The starting design is an antibody Fv modelled against the bacterial addiction module toxin RelE. It sits on a largely helical patch near the target's N-terminus, which it meets with CDR-L1, CDR-L3, CDR-H2 and CDR-H3. All structures and binding outcomes here come from computed models of the complex, not from measurement.

Target sequence: MTKVIYYITSSGDNPFDKFLDSLSEQQQRKILRILTNIKVYGLTTAIPHIKKLIGTPFWEIRILGQDNIRVFYAVLLKDSILVIHGFTKKSQKTPFREIKTAMDRLNDWLDK

Starting design: VH: EVQLVQSGAEVKKPGSSVKVSCKASGGTFRNYVTSWVRQAPGQGLEWMGGIIHMDGDINYAQKFQGRVTITADESTSTAYMELSSLRSEDTAVYYCARADKDFPYDLDSWGQGTLVTVSS VL: NFMLTQPHSVSESPGKTVTISCTRSSGNIGHHYVYWYQQRPGSAPTTVIYRNTERPSGVPDRFSGSIDSSSNSASLTISGLKTEDEADYYCQSGKLSKFIIVFGGGTKLTVL

Modelled complex:
């Protein structure tokens, strides 16, 4: 099994959980099904949905079709992933702001 | 058809513990979620917690955190709920309810209920 | 954490229509499925509406569910009231990402 860890701010907020709550029930279920499959069966089951973001420490889970949802995660030691940022992609390019948000969160997590 | 059969009624002293069982027949146990819901006399339904059998993930309602322990045995298709440090206000009917793991809120099968009486 | 608030009781005459409300204290009710249960004395609850608007097999079409995003509430509507509809009614919703279930406080329906 792969451990799925969620980034939590120093104040105890879970930004990814807030992102999920902003989505429809159907969208939430699609994302959580992929994360559950990673947890139970490992990252290889997510291959159709994942892509490495070249030049960053992040991988991207893609919820394809009309949803355009993206989830950034980093691979950690001991068969773990850190789920760090989710957003809805409005254009074909990933905005720098989303990568910067993820980098800031990763640095915050590593400083703890 | 899915049936949930619970253990029988119990009378307990304050400060003790009770463990209620819920045996499922029908379906593949790992594909389900078991929730525990109690109802004190004349009161409403109160979710206590639940277990996702596929991955063993357990969640408790904040009110019961620290007093309730939910477990399961896949080999017997049985879920358990143990409530410790019993008080008279824990007198209630305790239900188990089942949902498909893809729709964990769809409590579509209910056990018959187990009356637990805590007498002082 | 959130709460679901229902009126304590409602009453109406046979043949009339009653609506039972269920208001969610936080989060968007439209992003989390709502369920409705009927409970008669001495019996376990039974589902009358699932996933906001769906009826299980055997539930009459005079039972209907709806969502009102502007008031952050759900409603159970029972038309053509019969004396056998006299029961306690509970709404239920949750938070999918945490697997948390919350019941409303319940509404006693009296058919006069």
């Amino acid at each position: 099994m792969t451990k799925v860890i969620y980034y939590i701010t120093s104040s105890g907020d879970n930004p990814f959980d807030k992102f999920l709550d902003s989505l429809s029930e159907q969208q939430q279920r699609k994302i959580l099904r992929i994360l559950t499959n990673i947890k139970v069966y490992g990252l290889t089951t997510a291959i159709p949905h994942i892509k490495k973001l070249i030049g960053t420490p992040f991988w991207e889970i893609r919820i394809l079709g009309q949803d355009n949802i993206r989830v950034f995660y980093a691979v950690l030691l001991k068969d773990s992933i850190l789920v760090i940022h989710g957003f809805t992609k409005k254009s074909q390019k990933t905005p720098f702001r989303e990568i910067k948000t993820a980098m800031d969160r990763l640095n915050d997590w590593l400083d703890k | 058809e899915v049936q949930l059969v619970q253990s029988g009624a119990e009378v307990k002293k304050p400060g003790s513990s009770v463990k209620v069982s819920c045996k499922a027949s029908g379906g593949t146990f790992r594909n389900y979620v078991t929730s525990w819901v109690r109802q004190a006399p004349g009161q409403g339904l109160e979710w206590m917690g639940g277990i996702i059998h596929m991955d063993g993930d357990i969640n408790y309602a904040q009110k019961f955190q620290g007093r309730v322990t939910i477990t399961a045995d896949e080999s017997t298709s049985t879920a358990y709920m143990e409530l410790s440090s019993l008080r008279s206000e824990d007198t209630a009917v305790y239900y188990c309810a089942r949902a498909d793991k893809d729709f964990p809120y769809d409590l579509d099968s209910w056990g018959q209920g187990t009356l637990v009486t805590v007498s002082s | 954490n959130f709460m679901l608030t229902q009126p304590h009781s409602v009453s109406e005459s046979p043949g009339k229509t009653v609506t039972i409300s269920c208001t969610r204290s936080s989060g968007n009710i439209g992003h989390h499925y709502v369920y409705w249960y009927q409970q008669r004395p001495g019996s376990a609850p039974t589902t009358v509406i699932y996933r906001n608007t769906e009826r299980p097999s055997g539930v009459p079409d005079r039972f209907s569910g709806s969502i009102d995003s502007s008031s952050n509430s759900a409603s159970l509507t029972i038309s053509g009231l019969k004396t056998e509809d006299e029961a306690d009614y509970y709404c239920q919703s949750g938070k999918l990402s945490k697997f948390i279930i919350v019941f409303g406080g319940g509404t006693k329906l009296t058919v006069l």

Residues are numbered sequentially along each chain. In CDR-L3, light-chain Lys95 forms salt bridges with target Asp17 and Asp21, light-chain Leu96 lies against target Gln28, Arg29 and Leu32, and light-chain Ser97 hydrogen-bonds to target Asp17. Light-chain His31 and Tyr33 meet the target between Asp21 and Gln28. Heavy-chain Asp102 and Phe103 both contact target Arg29, while heavy-chain Asp102 and Asp55 pair with target Arg33 and Lys39, respectively.

The first trial is heavy-chain Tyr105Leu in CDR-H3, where the tyrosine only grazes target Glu25. Predicted affinity increases, and the variant becomes the best design so far. The leucine has no stable target contact, although light-chain Lys98 now rests against target Asp17. Removing the ring may let neighbouring loops settle differently, but the contacts do not establish a cause.

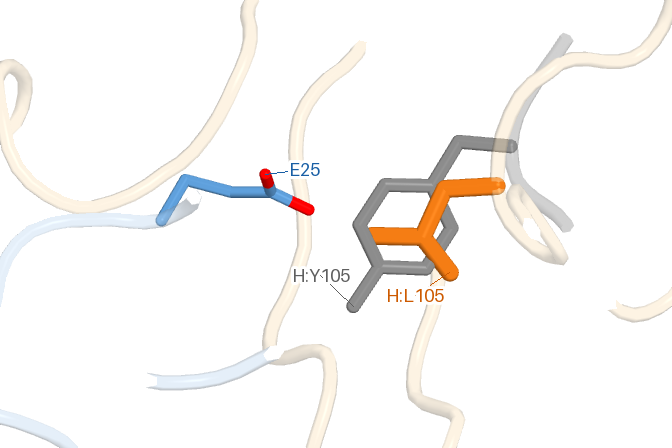
Heavy-chain Tyr105Leu is shown beside target Glu25, with the old side chain gray, the new one orange and the target residue blue. Only one of the repeated predictions is pictured each time, with dashes for its possible hydrogen bonds; the description keeps to bonds found in a majority of the models.

Light-chain Ser97Asn replaces a serine that hydrogen-bonds to target Asp17 and lies against Leu20. The predicted effect is strongly negative, so serine stays. The complex cannot be modelled with confidence, leaving no new contacts to interpret. Asparagine can also form hydrogen bonds, but its longer side chain probably fits poorly where a small hydroxyl sat.

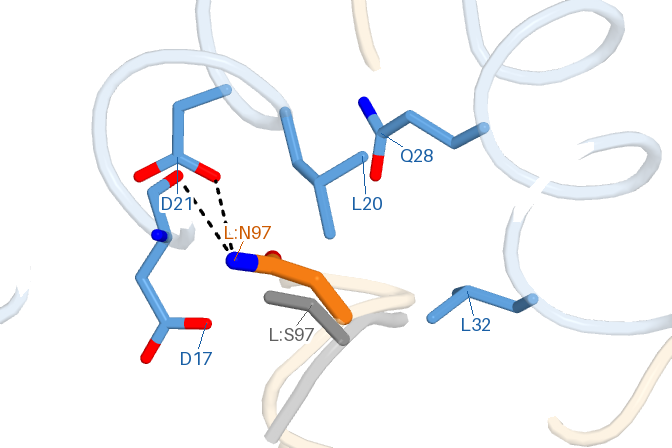
Light-chain Ser97Asn is shown with target Asp17, Leu20, Asp21, Gln28 and Leu32.

Next door, light-chain Leu96Ala shortens a side chain that touches target Glu25, Gln28, Arg29 and Leu32. By the model, this variant is far less likely to bind, and it is set aside. No reliable bound arrangement emerges. A methyl group presumably cannot cover the nonpolar surface offered by target Leu32 and the carbon stems of its polar neighbours.

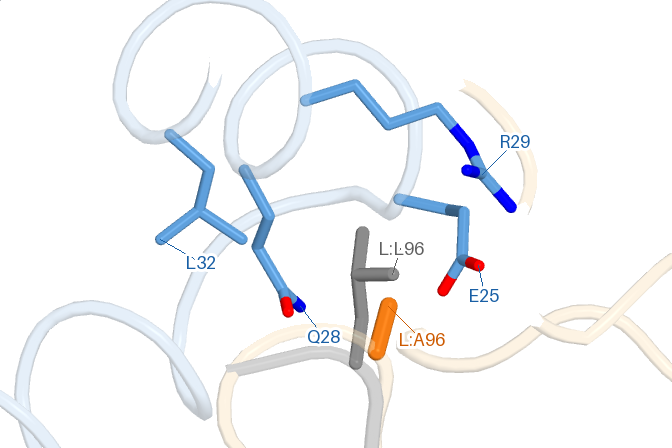
Light-chain Leu96Ala is shown with target Glu25, Gln28, Arg29 and Leu32.

Light-chain Lys98Pro changes the CDR-L3 lysine resting against target Asp17. The predicted effect is positive, and the mutation is carried forward. Proline itself only brushes Asp17, but light-chain Tyr33 gains a backbone hydrogen bond to target Glu25, and light-chain Ser97 shifts its packing from target Leu20 to Leu32. Because proline restricts the backbone, the benefit may come from holding the loop in a suitable shape.

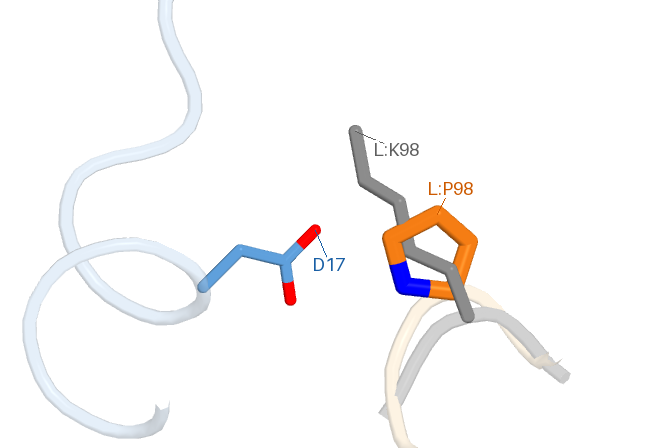
Light-chain Lys98Pro is shown beside target Asp17.

In CDR-L1, light-chain His31Asn replaces a residue that hydrogen-bonds to the backbone of target Asp21, touches Ser22 and Leu23, and makes a backbone hydrogen bond to Gln28. Predicted affinity is essentially unchanged, and the best design so far keeps histidine. Asparagine preserves both hydrogen bonds and the Leu23 contact, which suggests that the ring and its contact with Ser22 add little.

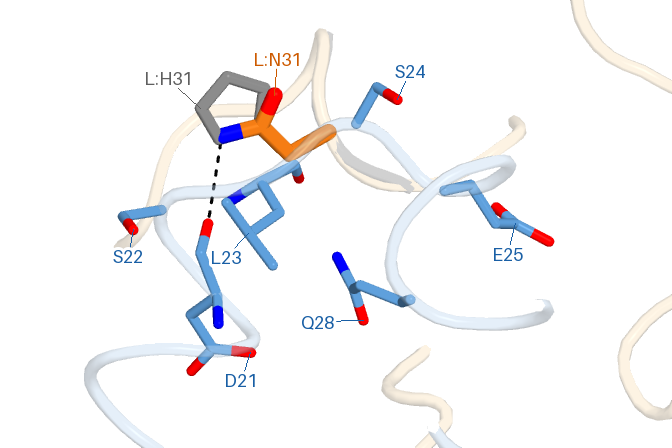
Light-chain His31Asn is shown with target Asp21 through Glu25, and Gln28.

Light-chain Leu96Gly removes the side chain that, in the best design so far, lies against target Glu25 and Leu32. Predicted affinity decreases sharply, and leucine is retained. The model finds no convincing placement for the antibody. Lost nonpolar packing is a likely cause, perhaps compounded by the flexibility that glycine gives a loop.

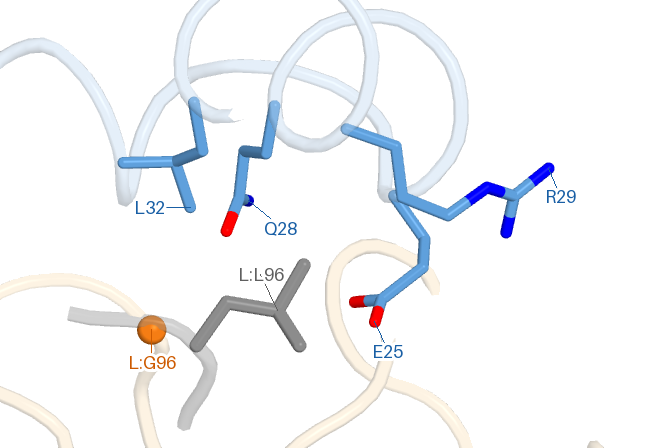
Light-chain Leu96Gly is shown with target Glu25, Gln28, Arg29 and Leu32.

Light-chain Leu96Lys puts a long, charged side chain at the same contact with target Glu25 and Leu32. The variant is much less likely to bind, by the model, and is dropped. Its bound structure is again uncertain. Although lysine could in principle pair with Glu25, placing a charge against Leu32 probably costs more than that pairing would return.

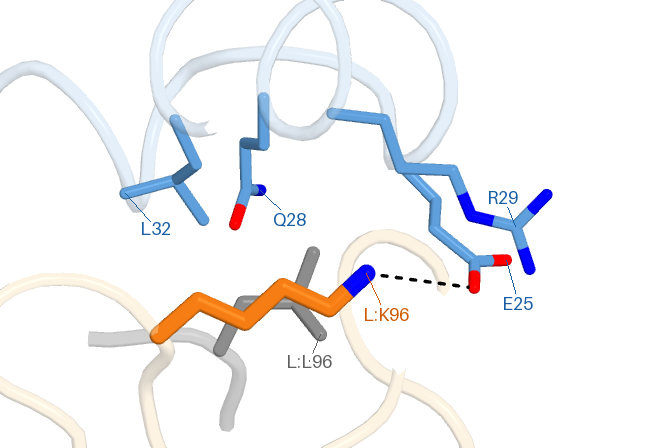
Light-chain Leu96Lys is shown with target Glu25, Gln28, Arg29 and Leu32.

In CDR-H2, heavy-chain Met54Ile exchanges a methionine that leans on target Val40. Predicted affinity increases, and isoleucine joins the best design so far. It makes only glancing contacts with target Thr36, Val40 and Tyr41, which do not by themselves explain the gain. A branched, less flexible side chain may be cheaper to hold in place beside this partly nonpolar surface.

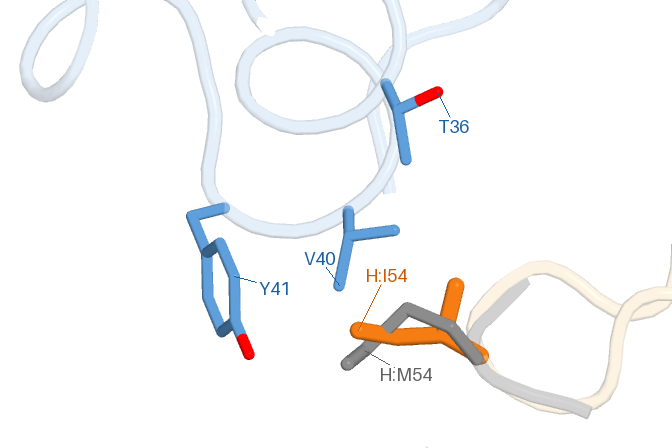
Heavy-chain Met54Ile is shown with target Thr36, Val40 and Tyr41.

Heavy-chain Asp55Tyr replaces the adjacent aspartate, which lies against target Lys39 and forms a salt bridge with it. The predicted effect is large and negative, so aspartate remains. Tyrosine still touches Lys39 but cannot supply the opposite charge. Heavy-chain Asp57 takes up a salt bridge with that lysine and light-chain Pro98 settles against target Asp17, while light-chain Tyr33 loses its backbone hydrogen bond to target Glu25. The substitute ion pair apparently does not compensate for disturbing the original arrangement.

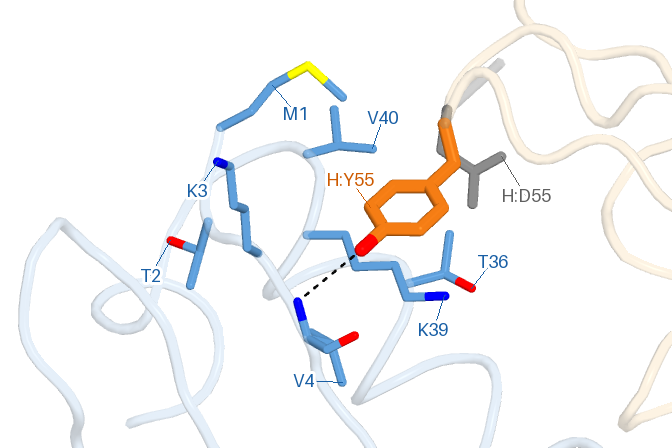
Heavy-chain Asp55Tyr is shown with target Thr36, Lys39, Val40 and the N-terminal residues Met1 through Val4.

Light-chain Lys95His alters a lysine that at this stage forms a salt bridge with target Asp21. Predicted affinity decreases, and the mutation is not kept. Histidine scarcely reaches Asp21, although light-chain Pro98 gains contact with target Asp17. Being shorter and mostly neutral, histidine is probably a poor partner for the carboxylate.

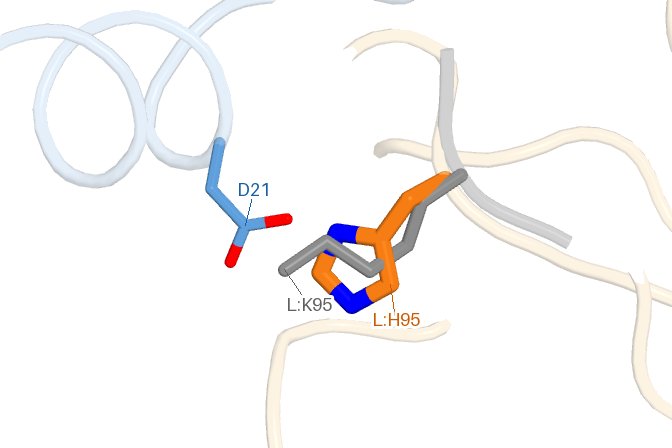
Light-chain Lys95His is shown beside target Asp21.

Light-chain His32Asn changes a CDR-L1 histidine in only faint contact with target Asp21, Glu25 and Gln28. By the model, the variant is more likely to bind, and it becomes the best design so far. Asparagine hydrogen-bonds to both Glu25 and Gln28. Light-chain His31 also gains a backbone-to-backbone hydrogen bond with target Glu25, and heavy-chain Asp102 regains its backbone hydrogen bond to target Arg29. The compact amide seems to align with polar partners that the ring could not engage.

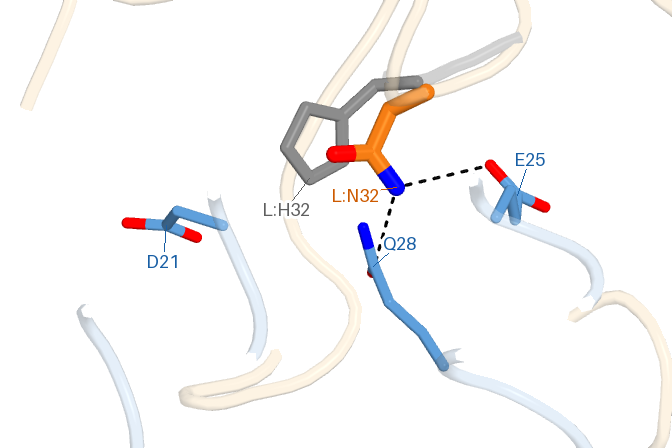
Light-chain His32Asn is shown with target Asp21, Glu25 and Gln28.

Light-chain Lys95Arg exchanges the lysine paired with target Asp21 for another basic residue. The predicted effect is about neutral, and lysine stays. Arginine keeps the salt bridge, and heavy-chain Asp102 pairs with target Arg33. A positive charge within reach of Asp21 appears to matter more than which group carries it.

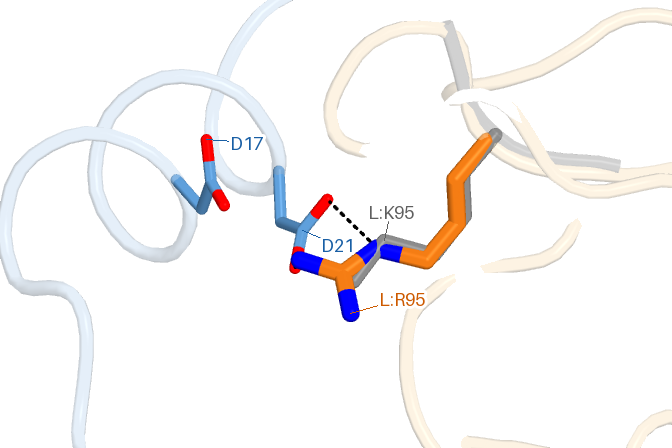
Light-chain Lys95Arg is shown with target Asp17 and Asp21.

Light-chain Leu96Val places a smaller branched residue where leucine meets target Glu25 and Leu32. Predicted affinity decreases greatly, and the variant is discarded. Valine still touches target Glu25, Gln28 and Leu32, but light-chain Ser97 loses its hydrogen bond to target Asp17. With less reach and a branch closer to the backbone, valine may keep its contacts only by displacing the loop.

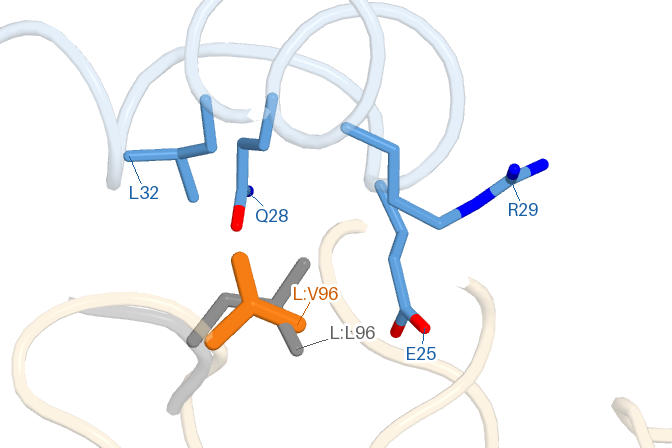
Light-chain Leu96Val is shown with target Glu25, Gln28, Arg29 and Leu32.

Light-chain Leu96Ala is then tried on the updated background, again trimming the leucine that contacts target Glu25 and Leu32. The predicted effect is strongly negative, leaving the best design so far unchanged. This time the contacts can be read: alanine hardly reaches Leu32, while heavy-chain Asp102 gains the salt bridge with target Arg33. This supports the inference that the site needs leucine's full nonpolar reach.

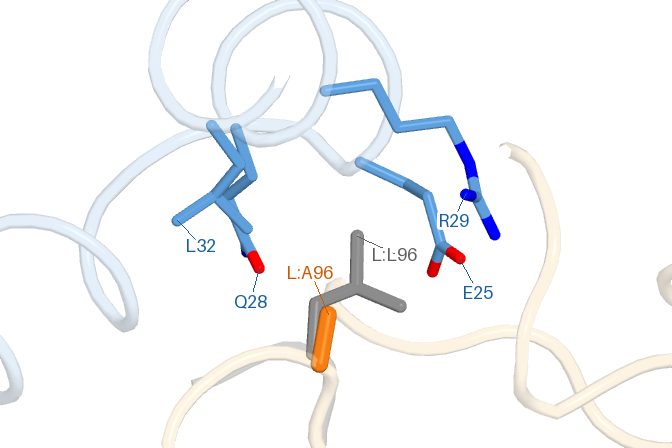
Light-chain Leu96Ala is shown among target Glu25, Gln28, Arg29 and Leu32.

Heavy-chain Lys101Asp reverses the charge of a CDR-H3 residue with no persistent target contact. The model makes this variant less likely to bind, so lysine is kept. Aspartate has no lasting contact either, and heavy-chain Asp102 again pairs with target Arg33. The contacts do not explain the decline, though an effect on the shape or charge balance of an already acidic loop is possible.

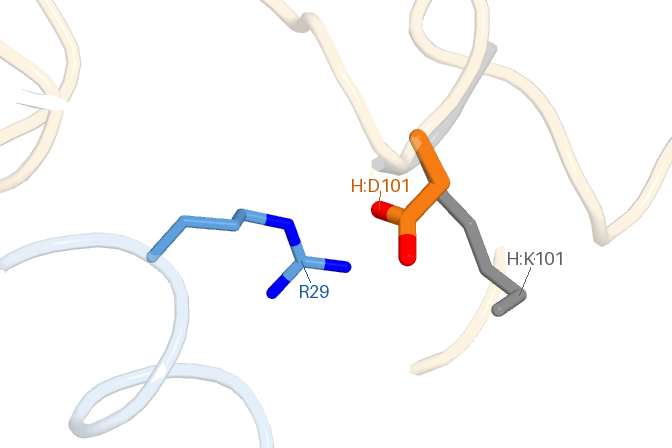
Heavy-chain Lys101Asp is shown with target Arg29.

Light-chain Lys95Leu substitutes a nonpolar side chain for the salt-bridge partner of target Asp21. Predicted affinity decreases steeply, and the mutation is rejected. Leucine only skims Asp21, and light-chain Asn32 loses its hydrogen bond to target Glu25. Leucine offers neither the charge of lysine and arginine nor the polarity of histidine, so it probably leaves the carboxylate poorly compensated.

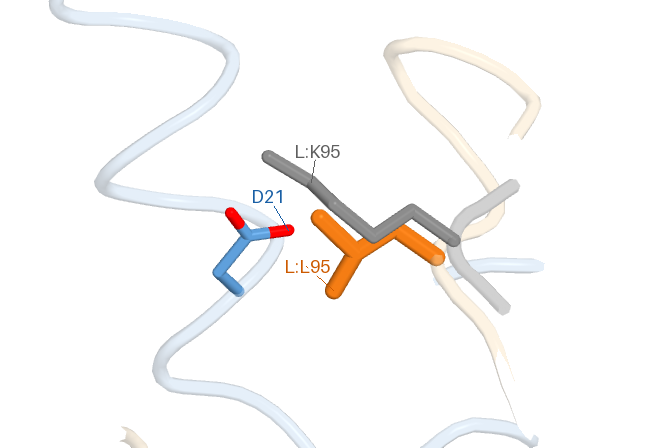
Light-chain Lys95Leu is shown beside target Asp21.

The best design overall combines heavy-chain Met54Ile + Tyr105Leu with light-chain His32Asn + Lys98Pro. By the model, it is far more likely to bind than the starting design, and its interface is predicted with confidence.

Final design: VH: EVQLVQSGAEVKKPGSSVKVSCKASGGTFRNYVTSWVRQAPGQGLEWMGGIIHIDGDINYAQKFQGRVTITADESTSTAYMELSSLRSEDTAVYYCARADKDFPLDLDSWGQGTLVTVSS VL: NFMLTQPHSVSESPGKTVTISCTRSSGNIGHNYVYWYQQRPGSAPTTVIYRNTERPSGVPDRFSGSIDSSSNSASLTISGLKTEDEADYYCQSGKLSPFIIVFGGGTKLTVL

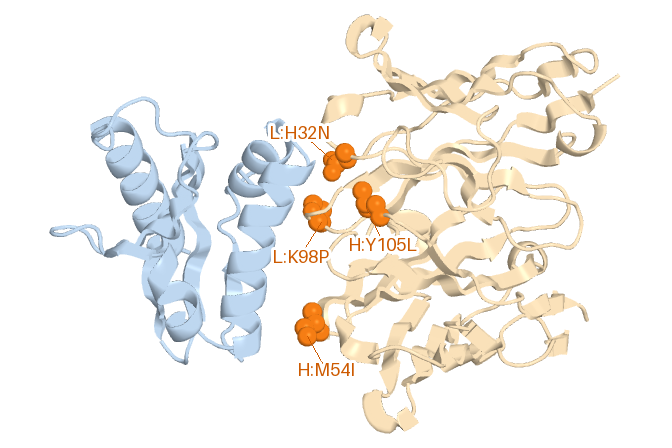
The whole final complex is shown with the target pale blue, the binder pale orange and the side chains that differ from the start as orange spheres.

Against this face of RelE, the predictions favor an interface built around CDR-L3: a long, positively charged side chain at light-chain position 95 for target Asp21, leucine at 96 against target Glu25 and Leu32, and a small serine at 97 for target Asp17. They also favor hydrogen-bonding residues in CDR-L1, with histidine or asparagine at light-chain position 31 and asparagine at 32, the latter engaging target Glu25 and Gln28. Heavy-chain Asp55 supplies the preferred negative charge opposite target Lys39. Heavy-chain Asp102 and Phe103 contact target Arg29, though no trial tests alternatives to them.

Around these contacts, the predictions prefer light-chain Pro98 and heavy-chain Ile54 and Leu105, which touch the target little and may act through loop shape. They disfavor shrinking or charging light-chain Leu96, enlarging light-chain Ser97 to asparagine, removing the charge from light-chain Lys95 or heavy-chain Asp55, and reversing it at heavy-chain Lys101.